# Antibody mutations against a Paenibacillus DUF2533 protein

Target, a DUF2533 family protein from Paenibacillus (possibly one domain of it): MNVHEAITKHTQKQHAHLERFMELENERELAIEQAVALCAAGLPFNVEPINAATARINSHAQKGISPTRVFVTEEMLREFAKSKR

Starting antibody Fv: VH: DVQLQESGPSLVKPSQTLSLTCSVTGDSDSNDKWSWIRKFPGNRLEYMGYVAGFDYSKYNPSLKSRISITRDTSKNQYYLDLNSVTTEDTATYYCANLRLDYWGQGTLVTVSA VL: DIVLTQSPATLSVTPGNSVSLSCRASQSVGNFLHWYQQKSHESPRLLIKFALVLESGIPSRFSGSGSGTDFTLSINSVETEDFGMYFCQQQKSSNYTFGGGTKLEIK

Folding the sequences together gives this model.
Amino acid sequence: MNVHEAITKHTQKQHAHLERFMELENERELAIEQAVALCAAGLPFNVEPINAATARINSHAQKGISPTRVFVTEEMLREFAKSKR
Amino acid sequence: DVQLQESGPSLVKPSQTLSLTCSVTGDSDSNDKWSWIRKFPGNRLEYMGYVAGFDYSKYNPSLKSRISITRDTSKNQYYLDLNSVTTEDTATYYCANLRLDYWGQGTLVTVSA
Amino acid sequence: DIVLTQSPATLSVTPGNSVSLSCRASQSVGNFLHWYQQKSHESPRLLIKFALVLESGIPSRFSGSGSGTDFTLSINSVETEDFGMYFCQQQKSSNYTFGGGTKLEIK
Repeated sequence: MNVHEAITKHTQKQHAHLERFMELENERELAIEQAVALCAAGLPFNVEPINAATARINSHAQKGISPTRVFVTEEMLREFAKSKR
Repeated sequence: DVQLQESGPSLVKPSQTLSLTCSVTGDSDSNDKWSWIRKFPGNRLEYMGYVAGFDYSKYNPSLKSRISITRDTSKNQYYLDLNSVTTEDTATYYCANLRLDYWGQGTLVTVSA
Repeated sequence: DIVLTQSPATLSVTPGNSVSLSCRASQSVGNFLHWYQQKSHESPRLLIKFALVLESGIPSRFSGSGSGTDFTLSINSVETEDFGMYFCQQQKSSNYTFGGGTKLEIK
């Protein structure tokens, strides 16, 4: 494998790593939106789906270059829902 | 408010590429994610895919070999390219945000010889 | 693909009566199920998000229930402005899918 082929394969690997991150991030964002919507409506909500996605995002960041996310508590979610829009 | 408007040809010949533009106006987040959806004759809706930050895109697997969704944030425009169309691609095409709570008015595209 | 099956395909109702529209998923979508209304010559309009939550600006006669695989949209005391198509849509999978729709029409 020459230098140009090695650089191309490295770039493809990083691109695939970021694609997986974007999938996990979308799952987390959707779980946040669900929890916020339920909370704002005064309905029971659950942060566990958010934090399951957060754990997967953070585990993924140990395998390559991608962002990490903070875990969410019920209190943080309530505060966000109250201040939102 | 966000407003979306589809534009492009209303008639495309088989085997050609269908190319549509979505123009976004109003208050929008620079990190917005944008979708394309189509409605076939007979009222069946199909989600086609979206484009997001980092030039990331995700496509409906049934379209993956033929579809490209891209963006030009400097123009607040998002594009759909669908290659090698057939009469089965005749539909009303909508652009929308990822959450599907803001939709364009739709544009009918007919694929006919 | 997650298939959403809506029933009935057509529902005829006299204004003032209440109706329920069904959406069944081929596998669990949790609460990631949304309801849309589409009137003639209009774009789809979000009514209910996450199975249960009424979208801002939607009349309170609309409500949603269910989770997992079985979902219901209810319209209490149907008004003439409510006639049109109703679609369910899932966001559990990143390959979003729609139900086949229910046409609500005047009896």

The site is a helical stretch of the target from Glu19 to Ala41, plus Leu43 in a loop. The heavy chain meets Met22 and several glutamates, while the light chain covers the greasier surface from Leu30 to Leu43.

Antibody residues are labelled heavy or light and numbered sequentially along each chain; unlabelled residues are the target's. Every structure and binding outcome here comes from computation, not experiment.

## Glu29 and the Leu43 loop

Q: Heavy Lys33 forms a salt bridge with Glu29, light Leu52 rests on Leu43, and light Tyr96 has no steady contact. What does heavy Lys33Val + light Leu52Pro + light Tyr96Leu do?

A: It is predicted to destabilize the complex greatly, and no reliable pose emerges. Valine cannot pair with Glu29, a plausible cost, but the three mutations cannot be separated.

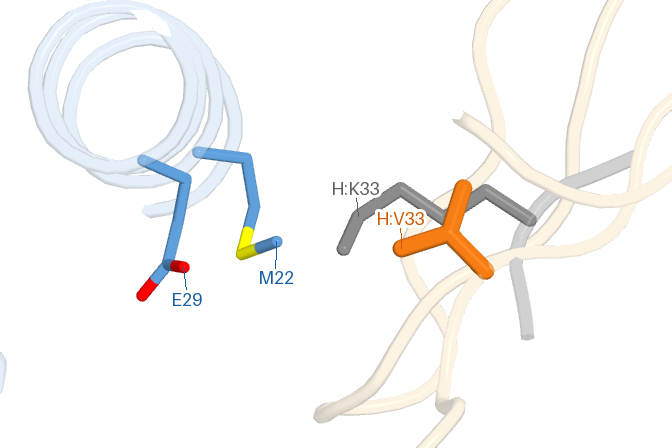
Heavy Lys33Val near Met22 and Glu29, with the old side chain gray, the new one orange and target residues blue. Dashes in these pictures mark polar contacts in a single prediction; a bond that most other predictions lack is treated as absent in the text.

Q: What if light Leu52, lying against Leu43, changes alone, as Leu52His?

A: The result is a large predicted loss, again without a dependable pose. A polar aromatic ring probably suits this hydrophobic spot poorly.

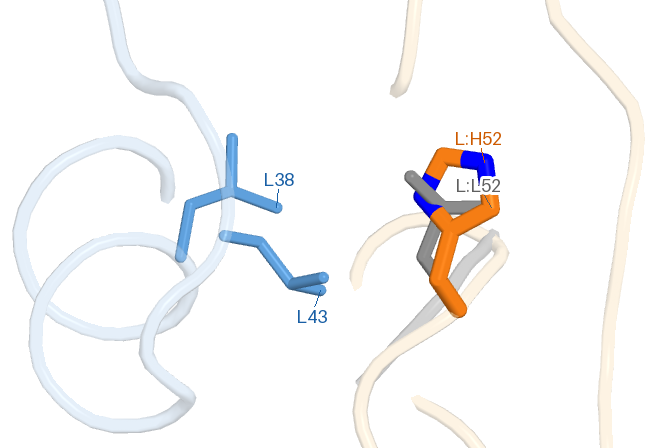
Light Leu52His near Leu38 and Leu43, overlaid on the earlier design's pose.

Q: Heavy Gly53 only grazes Met22, and light Leu52 touches Leu43. How does heavy Gly53Asp + light Leu52Pro fare?

A: Predicted binding is essentially unchanged, so the starting design remains the running best. The aspartate stays marginal, and the proline contacts Leu38 and Leu43. A compact nonpolar residue seems acceptable here, so proline alone is unlikely to explain the first mutant's loss.

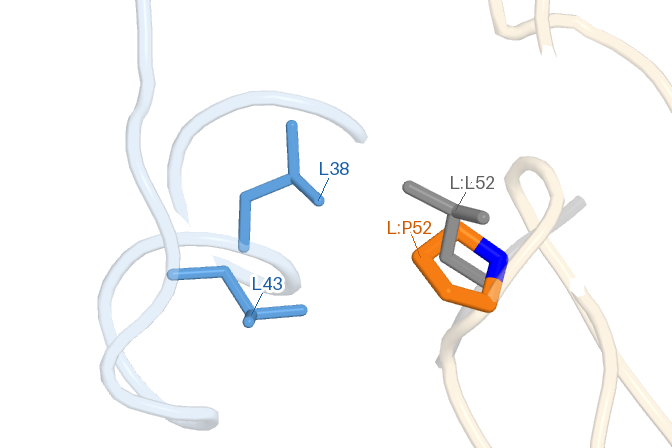
Light Leu52Pro beside Leu38 and Leu43.

## Gln34 and the Met22 end

Q: Light Asn31 scarcely reaches Gln34. What comes of Asn31Gln?

A: It is expected to enhance affinity and becomes the running best. The glutamine hydrogen-bonds to Gln34, probably because an extra methylene brings its amide within range. Heavy Arg99 also gains contact with Leu30.

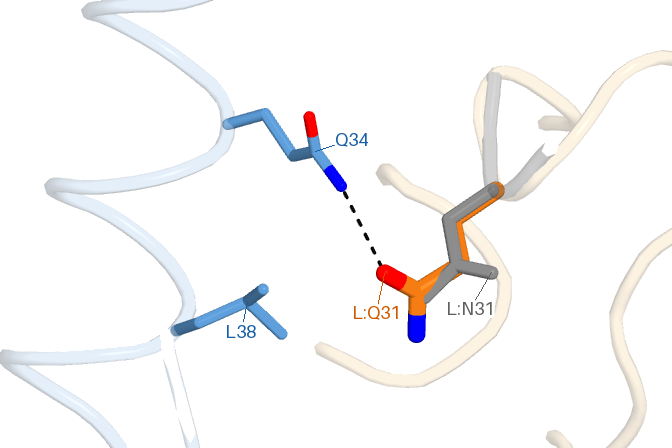
Light Asn31Gln beside Gln34 and Leu38.

Q: Heavy Phe54 lies on Met22, and heavy Tyr56 on Glu19 and Met22. What follows from heavy Phe54Ile + heavy Tyr56Ala?

A: The prediction hardly moves, and the mutant is not kept. The isoleucine has no steady contact, the alanine touches only Met22, and light Val53 leaves Ala41. These two rings apparently contribute little.

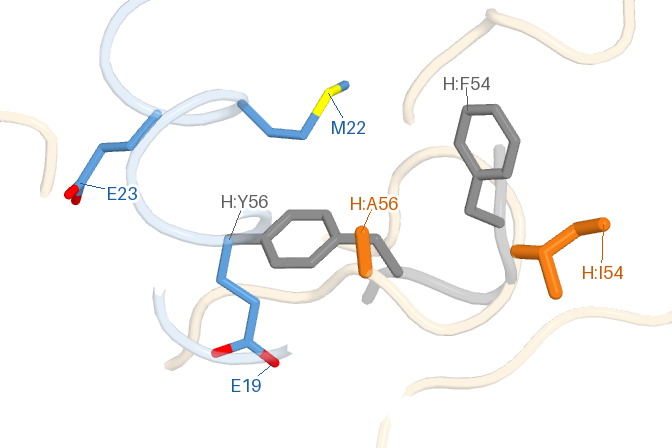
Heavy Phe54Ile and Tyr56Ala near Glu19, Met22 and Glu23.

Q: Light Phe32 covers Leu30 and Gln34, light Val53 meets Ala37, Leu38 and Ala41, and light Tyr96 has no stable partner. What about light Phe32Leu + light Val53Thr + light Tyr96Gly?

A: This mutant is predicted to destabilize the complex severely, leaving no trustworthy pose. Losing a ring over Leu30, putting a hydroxyl on a greasy patch or weakening the antibody's own packing could each contribute.

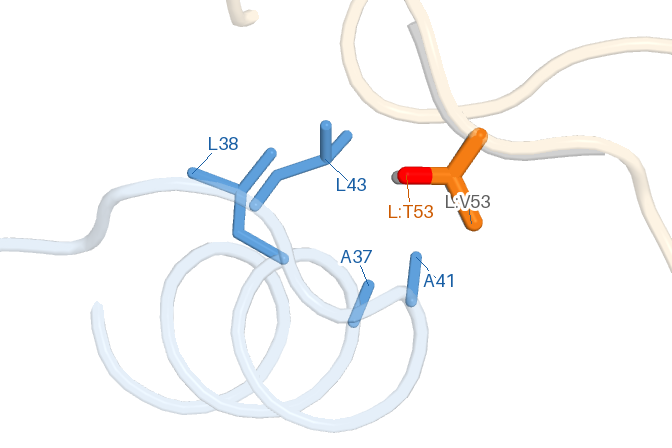
Light Val53Thr near Ala37, Leu38, Ala41 and Leu43, overlaid on the earlier design's pose.

Q: Heavy Tyr56 touches Glu19 and Met22; light Phe50 spans Leu30, Glu33, Gln34 and Ala37; light Val53 meets Ala37, Leu38 and Ala41. What does heavy Tyr56Phe + light Phe50Pro + light Val53Tyr bring?

A: It brings a large predicted loss. The pose shifts: heavy Phe56 adds His15 and Leu18, light Pro50 keeps only Leu30, and light Tyr53 lies on Gln34 and Ala37. Heavy Lys33 loses its bridge to Glu29. New packing around Met22 apparently cannot repay the disruption further along the helix.

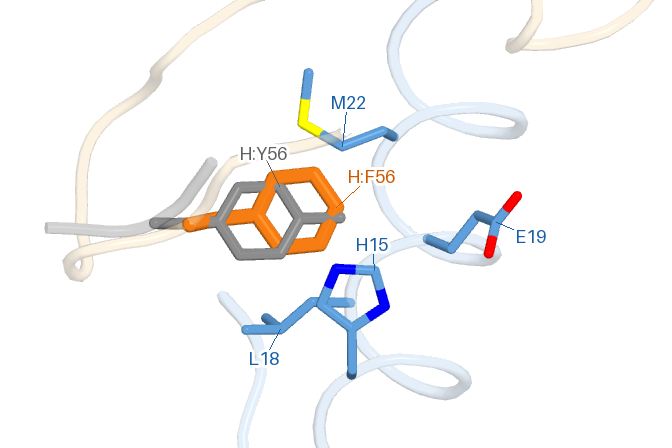
Heavy Tyr56Phe near His15, Leu18, Glu19 and Met22, with the old binder overlaid on the new pose.

## From Glu33 to Leu38

Q: Heavy Arg99 lies against Leu30 and Glu33 and forms a salt bridge with the latter. What is the effect of Arg99Lys?

A: It is expected to reduce affinity sharply. Lysine keeps the bridge but loses Leu30, while light Leu52 and light Val53 lose Leu43 and Ala41, respectively. Charge alone seems insufficient; arginine's longer reach and flat tip probably help seat the antibody.

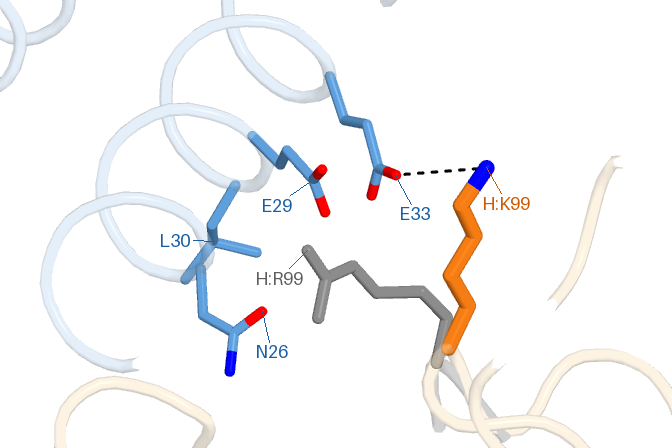
Heavy Arg99Lys among Asn26, Glu29, Leu30 and Glu33.

Q: Heavy Phe54 touches Met22, and light Phe50 covers Leu30, Glu33, Gln34 and Ala37. How does heavy Phe54Asp + light Phe50Val compare?

A: The predicted loss is large. The aspartate still meets Met22, but the valine reaches only Gln34 and Leu38. Heavy Arg99 and light Phe32 lose Leu30, and light Gln31 loses its hydrogen bond. The smaller light-chain residue is the likelier cause, though added negative charge facing an acidic helix may also hurt.

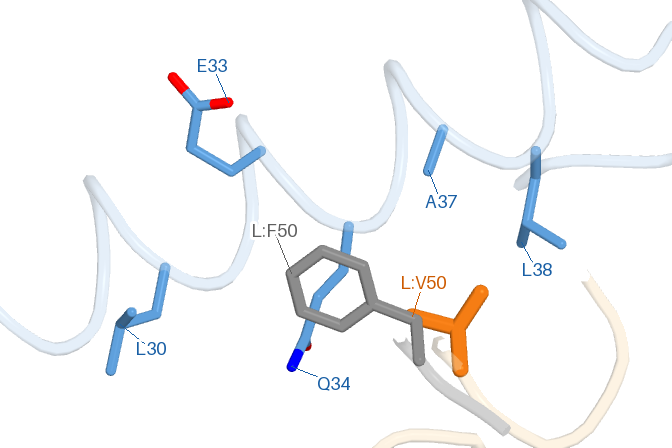
Light Phe50Val near Leu30, Glu33, Gln34, Ala37 and Leu38.

Q: Light Phe50 has those same four partners. What happens with Phe50Trp?

A: Predicted affinity stays about level, and the running best stands. Tryptophan keeps all but Ala37. New contacts elsewhere, including polar ones with Glu23, come with heavy Arg99 leaving Leu30. Either broad aromatic face seems to serve.

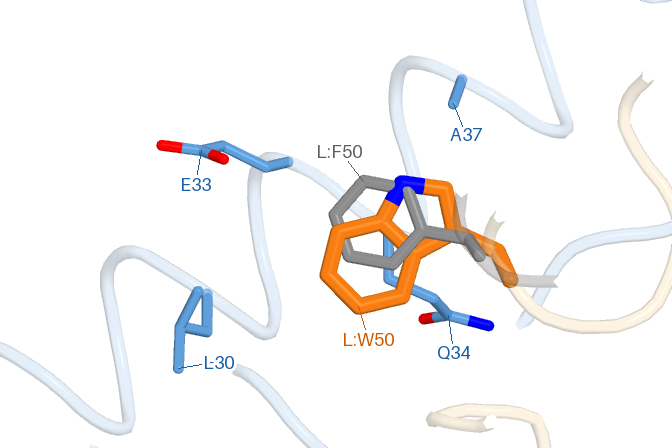
Light Phe50Trp against Leu30, Glu33, Gln34 and Ala37.

Q: Light Leu52 contacts Leu43. Where does Leu52Phe lead?

A: It is predicted to destabilize the complex substantially. The ring touches Leu38 and Leu43, but light Val53 loses Leu38 and Ala41, and light Phe32 loses Gln34. As perhaps with histidine, an aromatic ring may be too bulky, displacing its neighbours.

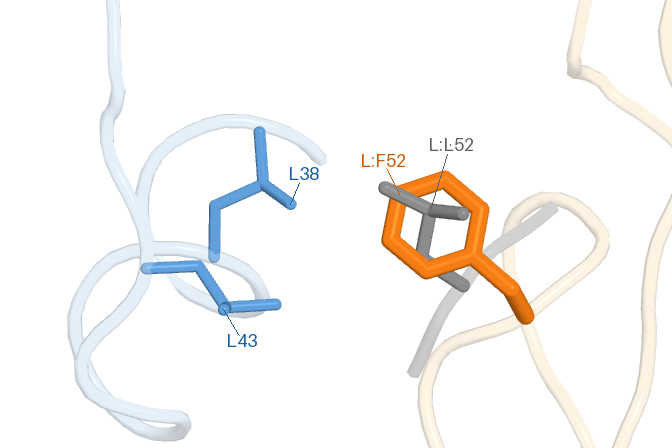
Light Leu52Phe beside Leu38 and Leu43.

## Around Asn26 and Gln34

Q: Light Phe32 sits on Leu30 and Gln34. What does Phe32His change?

A: The predicted outcome is about even, so it is not carried forward. Histidine keeps both contacts and hydrogen-bonds to Gln34. That bond may merely offset a smaller, less hydrophobic ring.

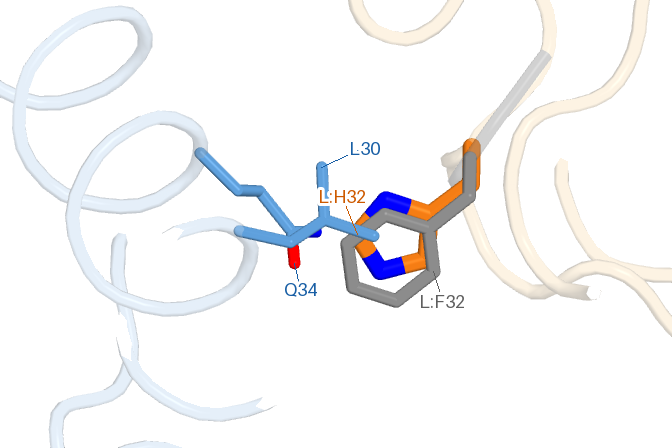
Light Phe32His against Leu30 and Gln34.

Q: Heavy Leu98 has no steady contact, and light Phe32 meets Leu30 and Gln34. What about heavy Leu98Phe + light Phe32Tyr?

A: The pair gives a predicted gain and becomes the running best. Heavy Phe98 reaches Asn26, while light Tyr32 retains its packing and hydrogen-bonds to Gln34. Heavy Arg99 bonds to the Asn26 backbone, and heavy Lys58 bridges to Glu23. Both rings plausibly help, though neither mutation is tested alone.

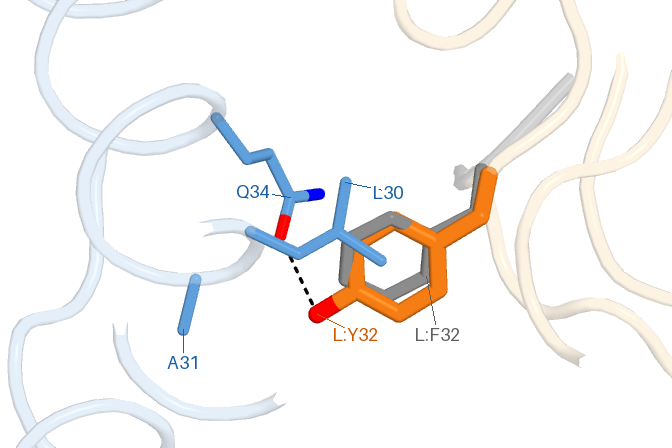
Light Phe32Tyr near Leu30, Ala31 and Gln34.

Q: Heavy Ala52 brushes Met22, while light Tyr32 covers Leu30 and Gln34 and bonds to the latter. How does heavy Ala52Pro + light Tyr32Ser do?

A: It is expected to reduce affinity. The proline remains peripheral, and the serine hardly reaches either partner. A hydroxyl without the ring is probably too short, although proline could also disturb its loop.

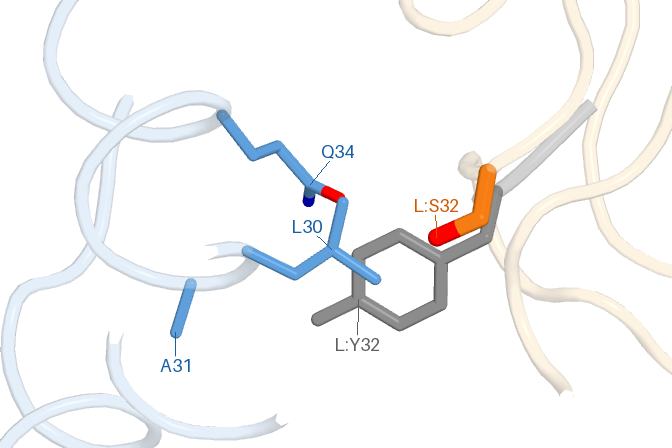
Light Tyr32Ser near Leu30, Ala31 and Gln34.

## Glu23, Leu30 and Leu38

Q: Heavy Lys58 pairs with Glu23, heavy Asp101 has no steady contact, and light Leu52 now just skims Leu38. What results from heavy Lys58Arg + heavy Asp101Arg + light Leu52Ile?

A: This mutant is predicted to stabilize the complex and takes over as the running best. Heavy Arg58 keeps the bridge and adds packing against Glu23, and light Ile52 contacts Leu38 and Leu43. Heavy Arg101 finds no partner, though its charge may favor this acidic surface. The credit cannot be divided.

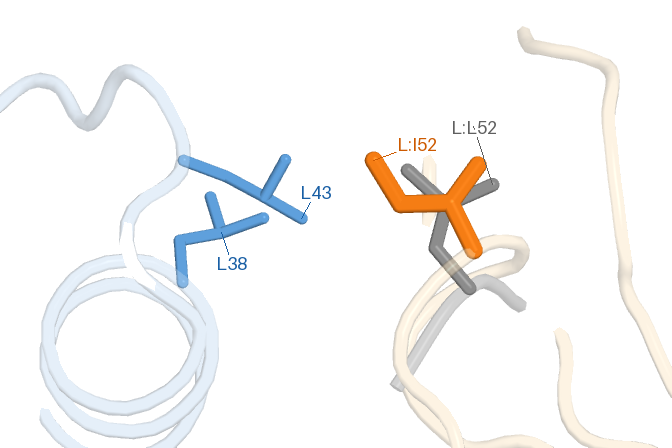
Light Leu52Ile beside Leu38 and Leu43.

Q: Heavy Phe98 rests on Asn26, and light Tyr32 covers Leu30 while bonding to Gln34. What does heavy Phe98Leu + light Tyr32His yield?

A: It yields a predicted loss. The leucine only grazes Asn26, and heavy Tyr50 loses its hydrogen bond there, though heavy Arg99 gains one. The histidine keeps Leu30 and the Gln34 bond but no longer packs against Gln34. The larger pair probably fills the interface better.

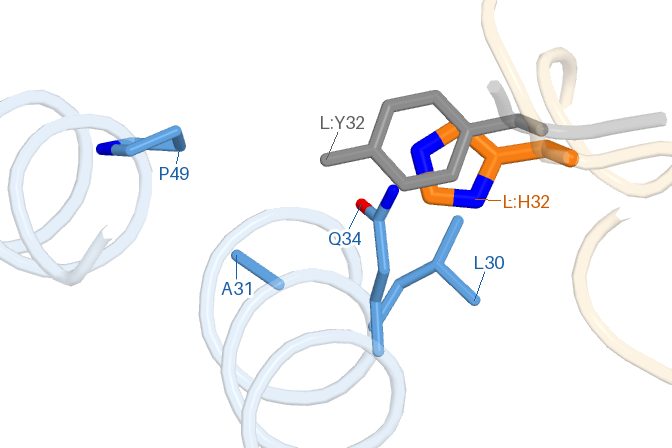
Light Tyr32His near Leu30, Ala31, Gln34 and Pro49.

Q: Heavy Arg99 engages the Asn26 backbone, Leu30 and Glu33, and light Tyr32 engages Leu30 and Gln34. What of heavy Arg99Lys + light Tyr32Asp?

A: Affinity is expected to fall steeply. The lysine touches only Glu33, without a salt bridge, the aspartate scarcely meets Gln34, and light Phe50 loses Leu30. Uncovering Leu30 is a likely cost, consistent with the earlier Arg99Lys mutant.

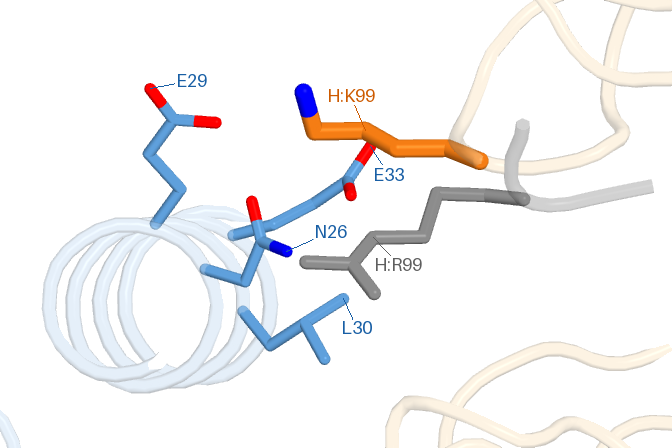
Heavy Arg99Lys near Asn26, Glu29, Leu30 and Glu33.

Q: Light Phe50 lies across Leu30, Glu33, Gln34 and Ala37. What does Phe50Gly do?

A: It is predicted to destabilize the complex greatly. Glycine offers only a backbone hydrogen bond to Gln34, and light Tyr32 loses its own. This single mutation suggests that the ring's broad packing is central.

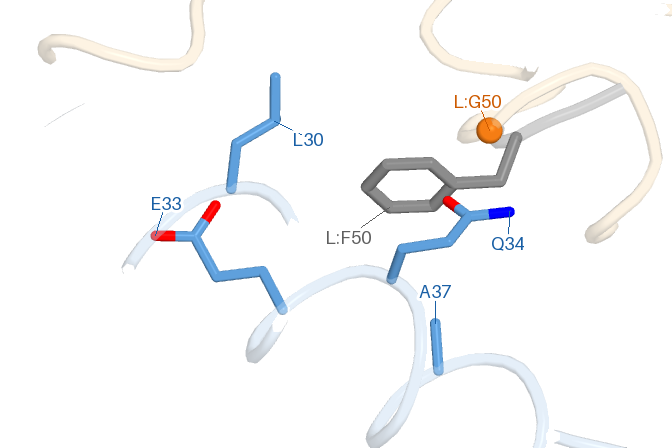
Light Phe50Gly near Leu30, Glu33, Gln34 and Ala37.

## What the target wants

The best design overall carries heavy Lys58Arg + Leu98Phe + Asp101Arg and light Asn31Gln + Phe32Tyr + Leu52Ile. It has a confidently modelled interface and a large predicted gain over the start.

Its sequence: VH: DVQLQESGPSLVKPSQTLSLTCSVTGDSDSNDKWSWIRKFPGNRLEYMGYVAGFDYSRYNPSLKSRISITRDTSKNQYYLDLNSVTTEDTATYYCANFRLRYWGQGTLVTVSA VL: DIVLTQSPATLSVTPGNSVSLSCRASQSVGQYLHWYQQKSHESPRLLIKFAIVLESGIPSRFSGSGSGTDFTLSINSVETEDFGMYFCQQQKSSNYTFGGGTKLEIK

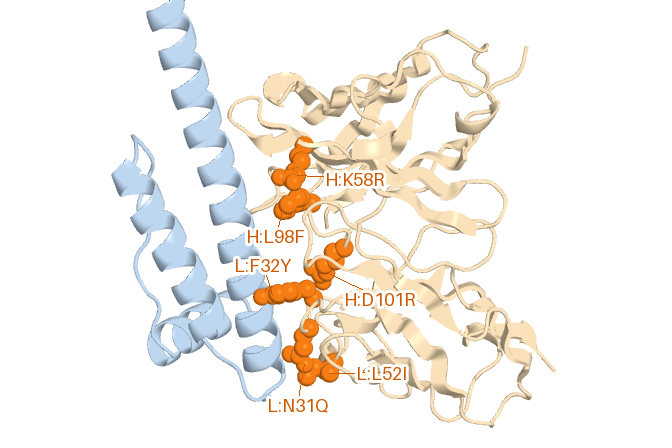
The final complex, with the target pale blue, the binder pale orange and side chains that differ from the start as orange spheres.

The predictions favor broad side chains around Leu30, Glu33 and Gln34: phenylalanine or tryptophan at light 50, a ring such as tyrosine at light 32, and arginine at heavy 99. Glutamine at light 31 supplies a hydrogen bond to Gln34, and phenylalanine at heavy 98 covers Asn26.

In the models, positive residues at heavy 33 and 58 pair with Glu29 and Glu23, and compact aliphatic residues at light 52 and 53 suit Ala37, Leu38 and Leu43. The heavy-chain rings over Met22 appear more dispensable.

The predictions argue against small residues at light 50, aromatic rings at light 52 and lysine at heavy 99, and, less cleanly, against short polar residues at light 32.